# Designing an antibody Fv against a restriction endonuclease

An asparagine sits just past the end of a helix in our target, a restriction endonuclease from Pseudomonadota (possibly a single domain of it). Its amide can both donate and accept hydrogen bonds, and both chains of the starting antibody Fv reach it.

Target: MPKKNTNARYRTEAFERQNGRCIYCDAQMWLGGALAQRAFGEAHGIRPRAARAFKATAEHLVPRQNGGRTDRDNIAAACRLCNMRRHRRKWQLTPEQFRAHVQRRLAAGRWR

Starting Fv: VH: EVQLVQSGAEVKKPGASVKVSCKASGYTFTSSNMYWVRQAPGQGLEWIGEINVSFGSTNFNEKFKSRATLTVDTSTSTAYLELSSLRSEDTAVYYCARNNLDTYWGQGTLVTVSS VL: DIQMTQSPSSLSASVGDRVTITCKASQNIIDRLAWFQQKPGKAPKGLIRSAKYLQSGVPSRFSGSGSGTDFTLTISSLQPEDFATYYCQQTYDIPYTFGQGTKVEIK

Backbone model:
């Protein structure tokens, strides 16, 4: 019987193998609840509300709308901002294309 | 079982390059980053950099960034470190390590740089 | 670069002793810290990830604690096979720096 939170399990595994960094923007992320959010904010000198964008999420490399499954090989960790922006696009980029897009935007100072 | 098997010891002259291989088995190669770390004789551990095996993207210690190249060959499950413009202070054991919930290390490759 | 300072640099202890090694980060690294064991002539072996999580196959006498800047590795009952050098490593920000090591000698 599959668990309802397999996304969370695979995200946590990805988070650890990525050293807590977003697969797209390379920003440090956090996992957990309000205490983890506050600790992240303190470590980075930002308010807890601003830390929300850096929460680690389960990133489907092949999106579900394109037939992607929830399995260990298809789940990476991405910060909330990158995850939301990738999946809002009408035509989704591959993970490689999206990373390149994010890195170009970061270099221009236009991602966050 | 996870195994990382590295290429054999090398002796190089200053100014040369070296390429160390790290062949992985026992896990999905593309699911983990690969670290490279070195240890000079009698000294501690120094992180060189990492490669995301799926994307081929890299992060480096700035100390090595201009001389180090990290690559992977997914068809052979092998990661490579190439270090150019070698100096005597580059004499060290070079390790690959898989970065995941459990960290596994290769056996190490001694690179000796001497005239 | 984030500096990692281990204490002590070396220690001698008897079999059965409780051994404590500390690692201090030059800035807040939350819980992004790993512990490794290295025996002479061998590759390092992972012991603990994320400050407190024991890696597979590591004896339960090893434990880790701490967060922020101050971290501790504890061996609850030292065994003869625990003679080794121990390293902490932060994985918070590149370069992922190691502590200078703590050599544990059995009396």
């Amino acid at each position: 019987m599959p668990k309802k939170n397999t996304n969370a399990r695979y995200r946590t595994e990805a988070f650890e193998r990525q050293n807590g960094r977003c697969i797209y923007c390379d920003a440090q992320m956090w996992l957990g609840g309000a205490l983890a959010q506050r600790a992240f904010g303190e470590a980075h000198g930002i308010r807890p509300r601003a830390a929300r964008a850096f929460k680690a999420t389960a990133e489907h490399l092949v999106p579900r709308q394109n037939g992607g499954r929830t399995d260990r090989d298809n789940i990476a960790a991405a910060c909330r901002l990158c995850n939301m922006r990738r999946h809002r696009r009408k035509w989704q980029l591959t993970p490689e294309q999206f990373r390149a897009h994010v890195q170009r935007r970061l270099a221009a100072g236009r991602w966050r | 079982e996870v195994q990382l098997v590295q290429s054999g010891a090398e002796v190089k002259k200053p100014g040369a390059s070296v390429k160390v291989s790290c062949k992985a088995s026992g896990y999905t190669f593309t699911s983990s980053n690969m670290y490279w770390v070195r240890q000079a004789p009698g000294q501690g551990l120094e992180w060189i950099g990492e490669i995301n095996v799926s994307f081929g993207s890299t992060n480096f210690n700035e100390k090595f960034k201009s001389r180090a190249t990290l690559t992977v060959d997914t068809s052979t499950s092998t990661a490579y470190l190439e270090l150019s413009s070698l100096r005597s202070e580059d004499t060290a054991v070079y390790y690959c390590a898989r970065n995941n919930l459990d960290t596994y290390w290769g056996q190490g490759t001694l690179v000796t740089v001497s005239s | 670069d984030i500096q990692m300072t281990q204490s002590p640099s070396s220690l001698s202890a008897s079999v059965g002793d409780r051994v404590t090694i500390t690692c201090k980060a030059s800035q807040n690294i939350i819980d992004r810290l790993a512990w490794f064991q290295q025996k002479p002539g061998k590759a390092p072996k992972g012991l603990i990830r994320s400050a407190k999580y024991l890696q597979s196959g590591v004896p339960s006498r090893f434990s880790g604690s701490g967060s922020g800047t101050d971290f501790t590795l504890t061996i609850s009952s030292l065994q003869p096979e625990d003679f080794a050098t121990y390293y902490c490593q932060q994985t918070y920000d590149i370069p992922y720096t190691f502590g200078q090591g703590t050599k544990v000698e059995i009396k």

This asparagine is N19, flanked by E16, R17 and R21. Binder residues carry the prefix VH or VL, target residues have none, and numbering is sequential along each chain. All structures and binding effects here come from computation, not experiment. Each design is compared with the parent sequence, the best one so far.

## CDR-H2 and the patch around P95

Design 1 is VH N52Y/F55S. VH N52 only grazes I23, while VH F55 rests against I23, P95, E96 and R99. The predicted effect is strongly negative, and no reliable pose emerges. Serine cannot cover the surface a phenyl ring does, though the bulky tyrosine may also contribute.

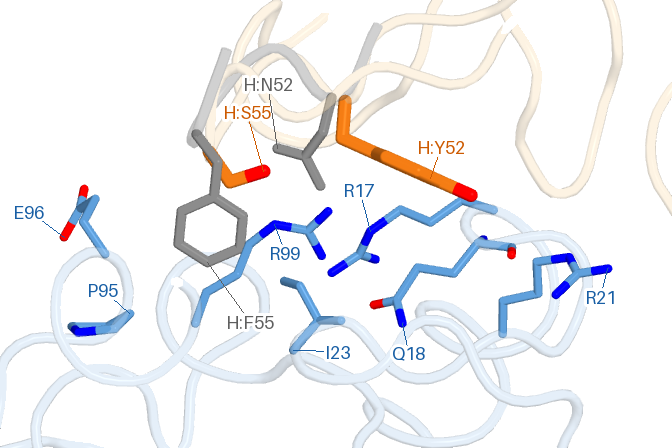
VH N52Y/F55S overlaid on the parent pose near I23, P95, E96 and R99, with old side chains gray, new ones orange and target residues blue. These views use one predicted model apiece and draw its polar contacts as dashes; the description keeps to bonds found in a majority of the models.

Design 2, VH S57V, replaces a serine lying against R99. Predicted binding is much weaker, again without a trustworthy pose. A branched, nonpolar side chain may suit this spot poorly, but there are no contacts to confirm that.

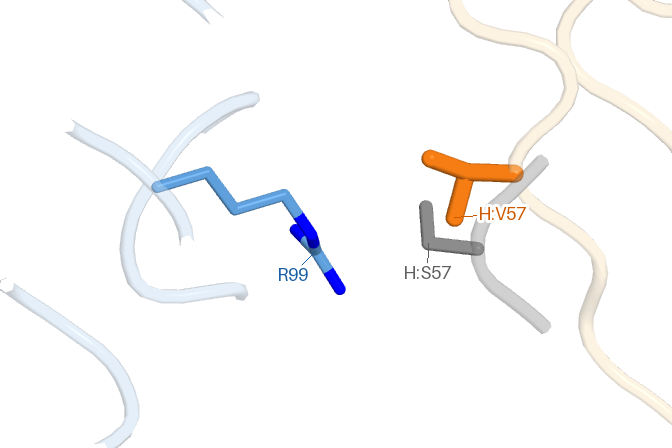
VH S57V beside R99.

Design 3 pairs VH F55S with VL I94A, removing the ring from the P95 patch and shortening an isoleucine that skims R21. A large loss is predicted, and the pose is uncertain. VH F55S is shared with design 1, which casts suspicion on it, although it is never tested alone.

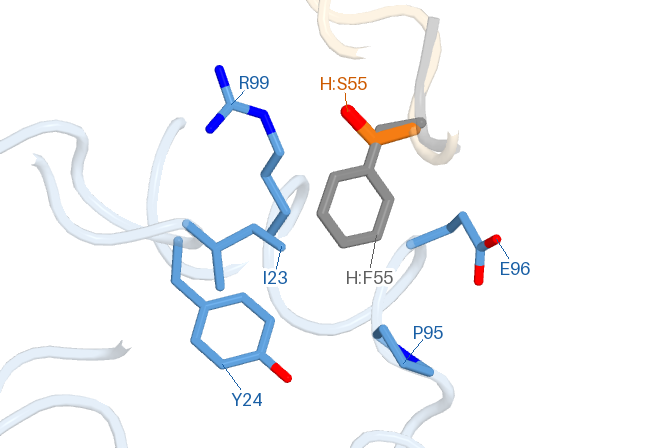
VH F55S overlaid on the parent pose near I23, P95, E96 and R99.

## The CDR3 loops and the surface around E16 and N19

Design 4 is VL T91W/I94Y. The threonine contacts N19, and the isoleucine hardly reaches R21. The pair is predicted to be beneficial and becomes the parent sequence. VL W91 stays against N19, and VL Y94 settles onto R21. VL R32 trades its salt bridge with E16 for a hydrogen bond to the M29 backbone. Flat rings suit amide and guanidinium groups, so better coverage of this loop plausibly explains their joint effect.

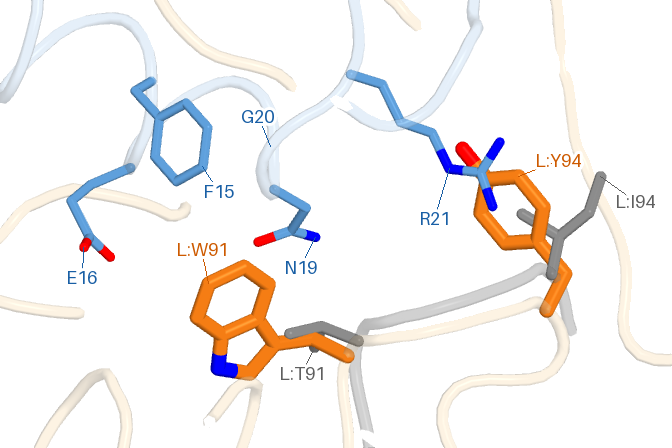
VL T91W/I94Y with F15, N19 and R21.

In design 5, VL S50K replaces a serine that hydrogen-bonds to E16. The predicted effect is strongly negative. Yet the lysine lies along E16 and forms a salt bridge with it. It may crowd the positive VL R32 and VL R49, a reminder that a new ion pair need not repay its cost.

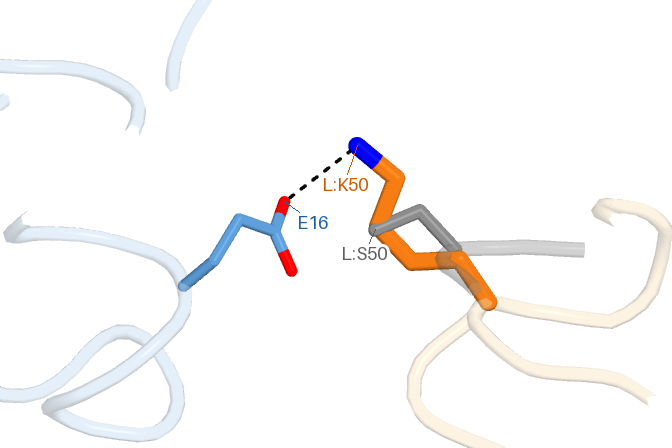
VL S50K beside E16.

Design 6, VH N99K, changes an asparagine that contacts R17 and hydrogen-bonds to N19. Predicted binding is stronger, and the lysine is carried forward. It keeps a bond to N19, lies against E16 and adds a bond to the E16 backbone. Its reach probably lets the amine serve a carbonyl at the helix end, where positive charge is generally favorable.

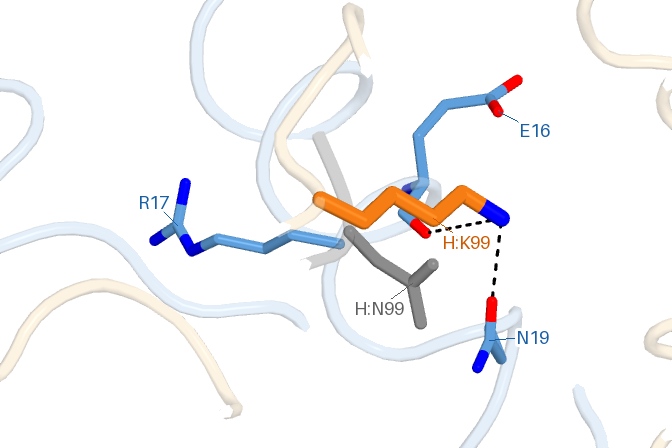
VH N99K with E16, R17 and N19.

Design 7 combines VH L101H with VL Y92T. The leucine covers E13 and E16. The tyrosine contacts Q28, A43 and H44, hydrogen-bonding to H44 and, through its backbone, to Q28. The result is a large predicted loss. Histidine makes little contact, and threonine offers only backbone bonds, to R21 and Q28. Lost packing at either position could be responsible.

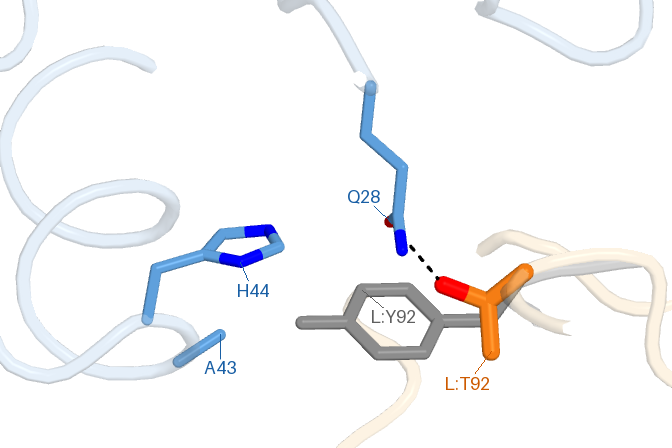
VL Y92T near Q28, A43 and H44.

## CDR-H1, CDR-L1 and their neighbors

Design 8 is VH S31V/VL Y96R. The serine's backbone bonds to R17, and the tyrosine sits against N19. This combination is predicted to be neutral, so the parent sequence stays. Valine keeps the backbone bond and reaches D73, while arginine retains contact with N19 but brings positive charge near R21. Added packing and repulsion may cancel.

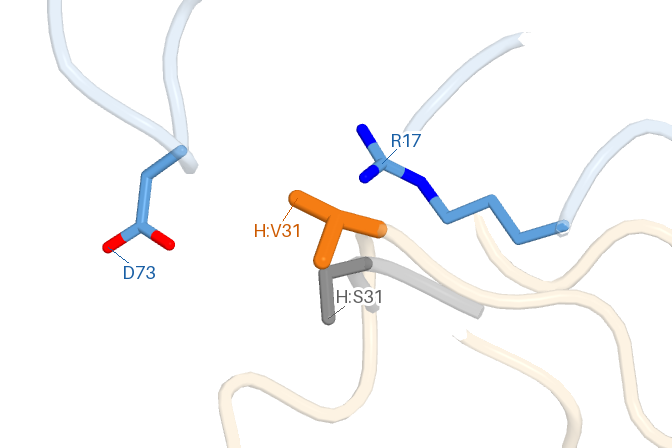
VH S31V with R17 and D73.

Design 9, VL I30L/Y96L, alters the isoleucine on A39, F40 and A43 and the tyrosine on N19. There is a predicted gain, and both leucines are retained. VL L30 covers the same nonpolar patch, whereas VL L96 largely withdraws from N19. New hydrogen bonds join VH E50 to N19, VH N100 to R17, and VH N33 to the R17 backbone. Removing the ring may let these polar groups settle in, but neither substitution is isolated.

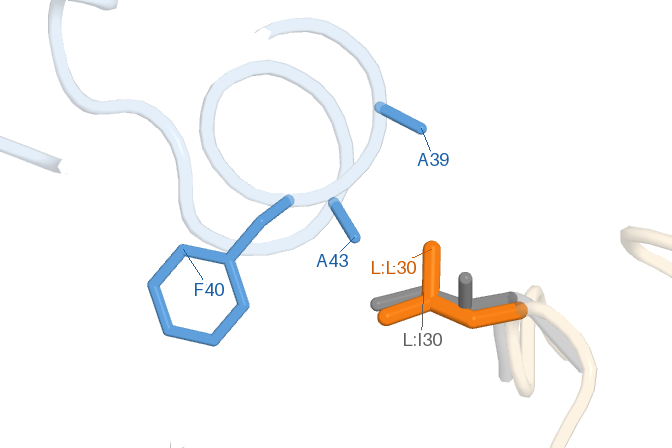
VL I30L against A39, F40 and A43.

In design 10, VH T28P/VL L30R, the threonine being replaced touches and hydrogen-bonds to D73, and the leucine covers the F40 patch. Predicted binding is far weaker. Proline loses the D73 bond, and arginine keeps only F40 of the leucine's three partners. A charged group seems ill suited to this nonpolar surface, though proline may add its own penalty.

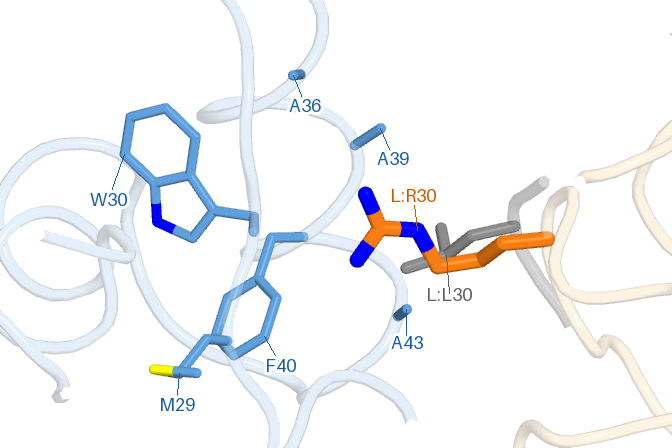
VL L30R near A39, F40 and A43.

Design 11 is VH E50G/VL R49V. The glutamate hydrogen-bonds to N19, and the framework arginine forms a salt bridge with E16. The pair is predicted to be strongly deleterious. Glycine makes no lasting contact, valine scarcely reaches E16, and the bond from VH N100 to R17 disappears. Removing partners from two central polar residues is the likely cost.

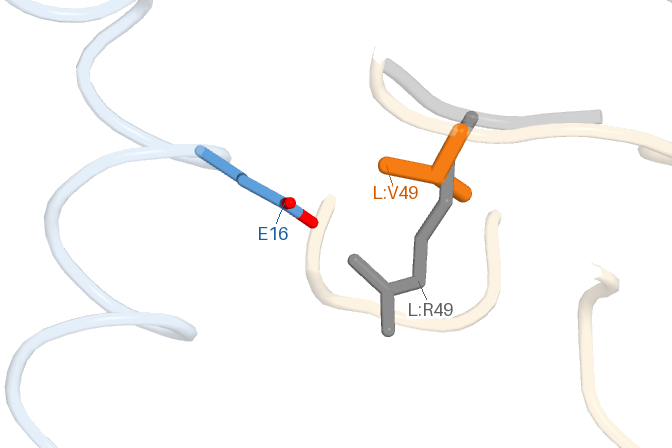
VL R49V beside E16.

Design 12, VH T28D/F55L, replaces the threonine bonded to D73 and the ring on I23, P95, E96 and R99. Predicted binding is essentially unchanged, and neither substitution is kept. Aspartate places like charge near D73, and leucine only brushes its patch, so the contacts do not explain this tolerance. Leucine may preserve enough nonpolar bulk where serine does not.

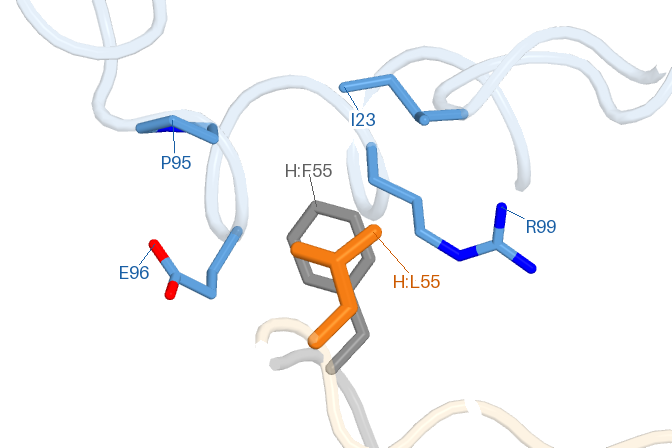
VH F55L near I23, P95, E96 and R99.

## The rings around N19 and Q28

Design 13 is VH Y35N/VL Y94N. Both tyrosines hydrogen-bond to N19, and VL Y94 also lies on R21. The predicted effect is neutral, leaving the parent sequence in place. Neither asparagine makes substantial contact, while small contacts shift elsewhere. N19 has other partners, which may make these two bonds dispensable.

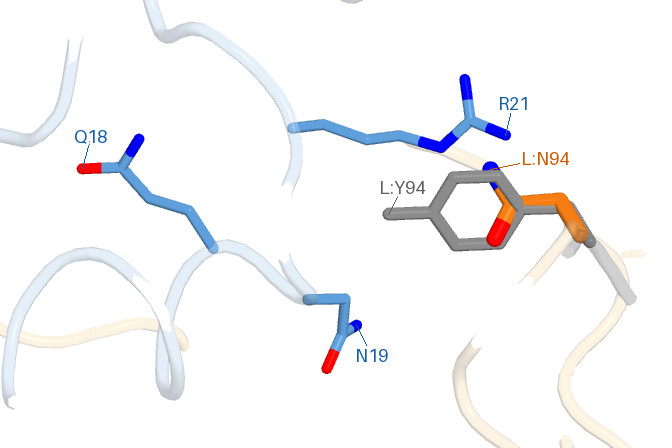
VL Y94N near Q18, N19 and R21.

Design 14 brings together VH N52L and VL Y92F. The asparagine is barely in contact with I23. The tyrosine rests on Q28, hydrogen-bonds to H44, and bonds through its backbone to R21 and Q28. The predicted effect is positive, making this the parent sequence. Leucine now sits against Q18, and phenylalanine keeps everything except the H44 bond. VH N33 and VH N100 also engage R17 more closely. The hydroxyl thus appears expendable, and the gain may come from a closer fit around R17 and Q18.

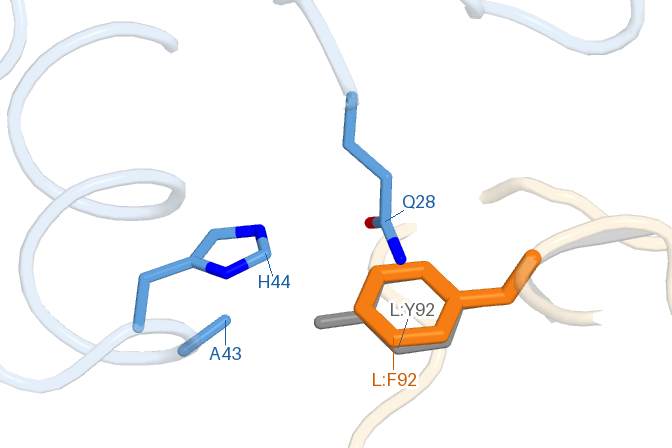
VL Y92F with Q28, A43 and H44.

## The heavy chain at the helix end

Design 15 is VH N33H/K99T. The asparagine contacts R17 and bonds to its backbone, while the lysine lies across E16 and R17, bonding to N19 and the E16 backbone. A large loss is predicted. Histidine contacts Q18 instead, and threonine hardly reaches R17 or N19. The hydrogen-bond network at the helix end seems to unravel.

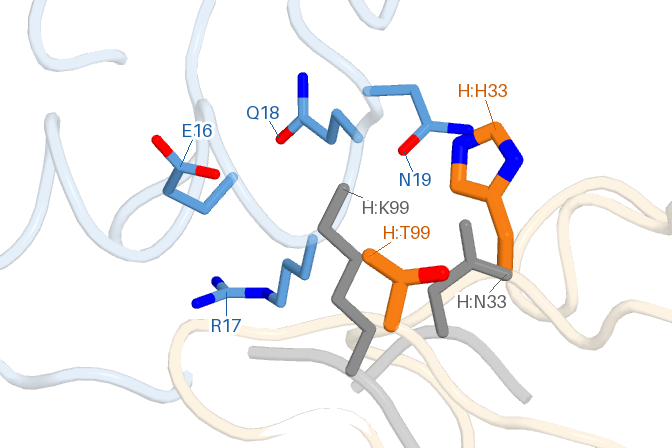
VH N33H/K99T with E16, R17, Q18 and N19.

Design 16, VH K99T/VL Y94A, changes the same lysine along with the tyrosine on N19 and R21. Again, predicted binding is much weaker. Threonine bonds only to the R17 backbone, alanine barely meets R21, and VH N33 lets go of R17. Because VL Y94 could be replaced in design 13, losing the lysine is the likelier cause.

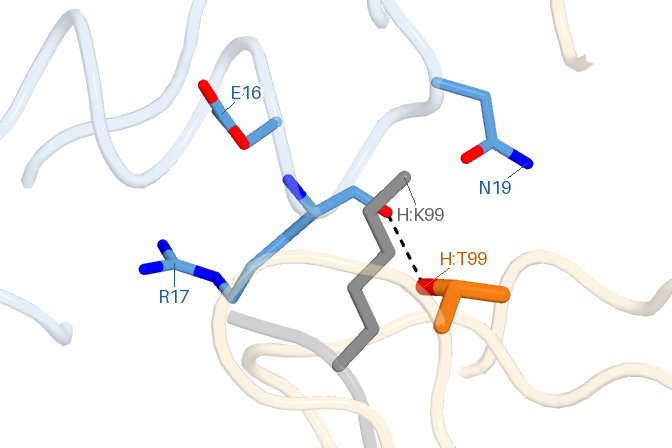
VH K99T near E16, R17 and N19.

Design 17 is VH K99D/N100R. Besides the lysine on E16, R17 and N19, it replaces an asparagine that hydrogen-bonds to E13 and R17. The pair is predicted to be deleterious, though less so than the two preceding designs. Aspartate simply rests against R17, while arginine takes over the bonds to N19 and the E16 backbone. This may partly compensate for the lysine, but the asparagine's own bonds are gone.

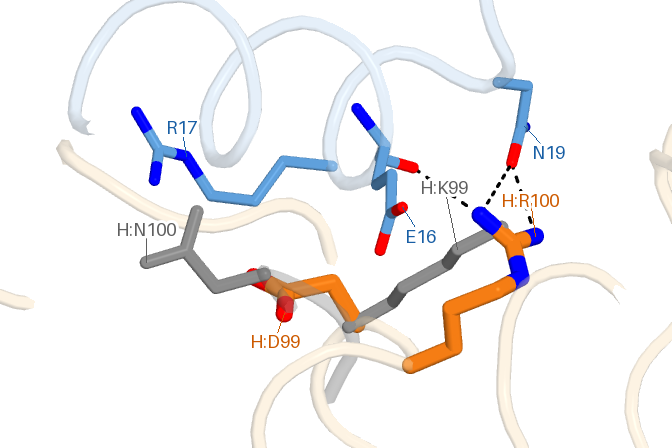
VH K99D/N100R near E16, R17 and N19, with the parent overlaid on the new pose.

## The whole interface

Design 14 is the best overall, with a confidently modelled interface and far stronger predicted binding than the starting Fv. It carries VH N52L/N99K and VL I30L/T91W/Y92F/I94Y/Y96L.

Final Fv: VH: EVQLVQSGAEVKKPGASVKVSCKASGYTFTSSNMYWVRQAPGQGLEWIGEILVSFGSTNFNEKFKSRATLTVDTSTSTAYLELSSLRSEDTAVYYCARKNLDTYWGQGTLVTVSS VL: DIQMTQSPSSLSASVGDRVTITCKASQNILDRLAWFQQKPGKAPKGLIRSAKYLQSGVPSRFSGSGSGTDFTLTISSLQPEDFATYYCQQWFDYPLTFGQGTKVEIK

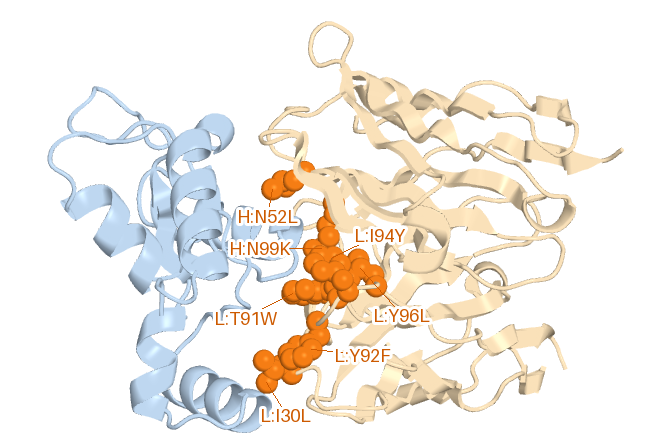
The final complex, with the target pale blue, the Fv pale orange and the substituted side chains as orange spheres.

The predictions favor a polar center that satisfies E16, R17 and N19. The clearest preference is for lysine at VH 99, long enough to bond to both N19 and the E16 backbone. Around it, the models place asparagines at VH 33 and VH 100 for R17, glutamate at VH 50 for N19, and arginine at VL 49 and serine at VL 50 for E16.

Around that center, the predictions favor nonpolar packing, although this evidence comes from paired substitutions. Leucine suits VL 30 on the F40 patch, VH 52 on Q18 and VH 101 on E13 and E16, and leucine also serves at VL 96. Rings suit VL 91 on F15 and N19 and VL 92 on Q28. VH 55 accepts phenylalanine or leucine, and the tyrosines at VH 35 and VL 94 appear replaceable.

The predictions argue against lysine at VL 50 and valine at VH 57, each costly alone. Less directly, they discourage shortening VH 99, placing small polar residues at VH 55 or VL 92, putting charge on the F40 patch, and stripping E16 and N19 of their charged partners.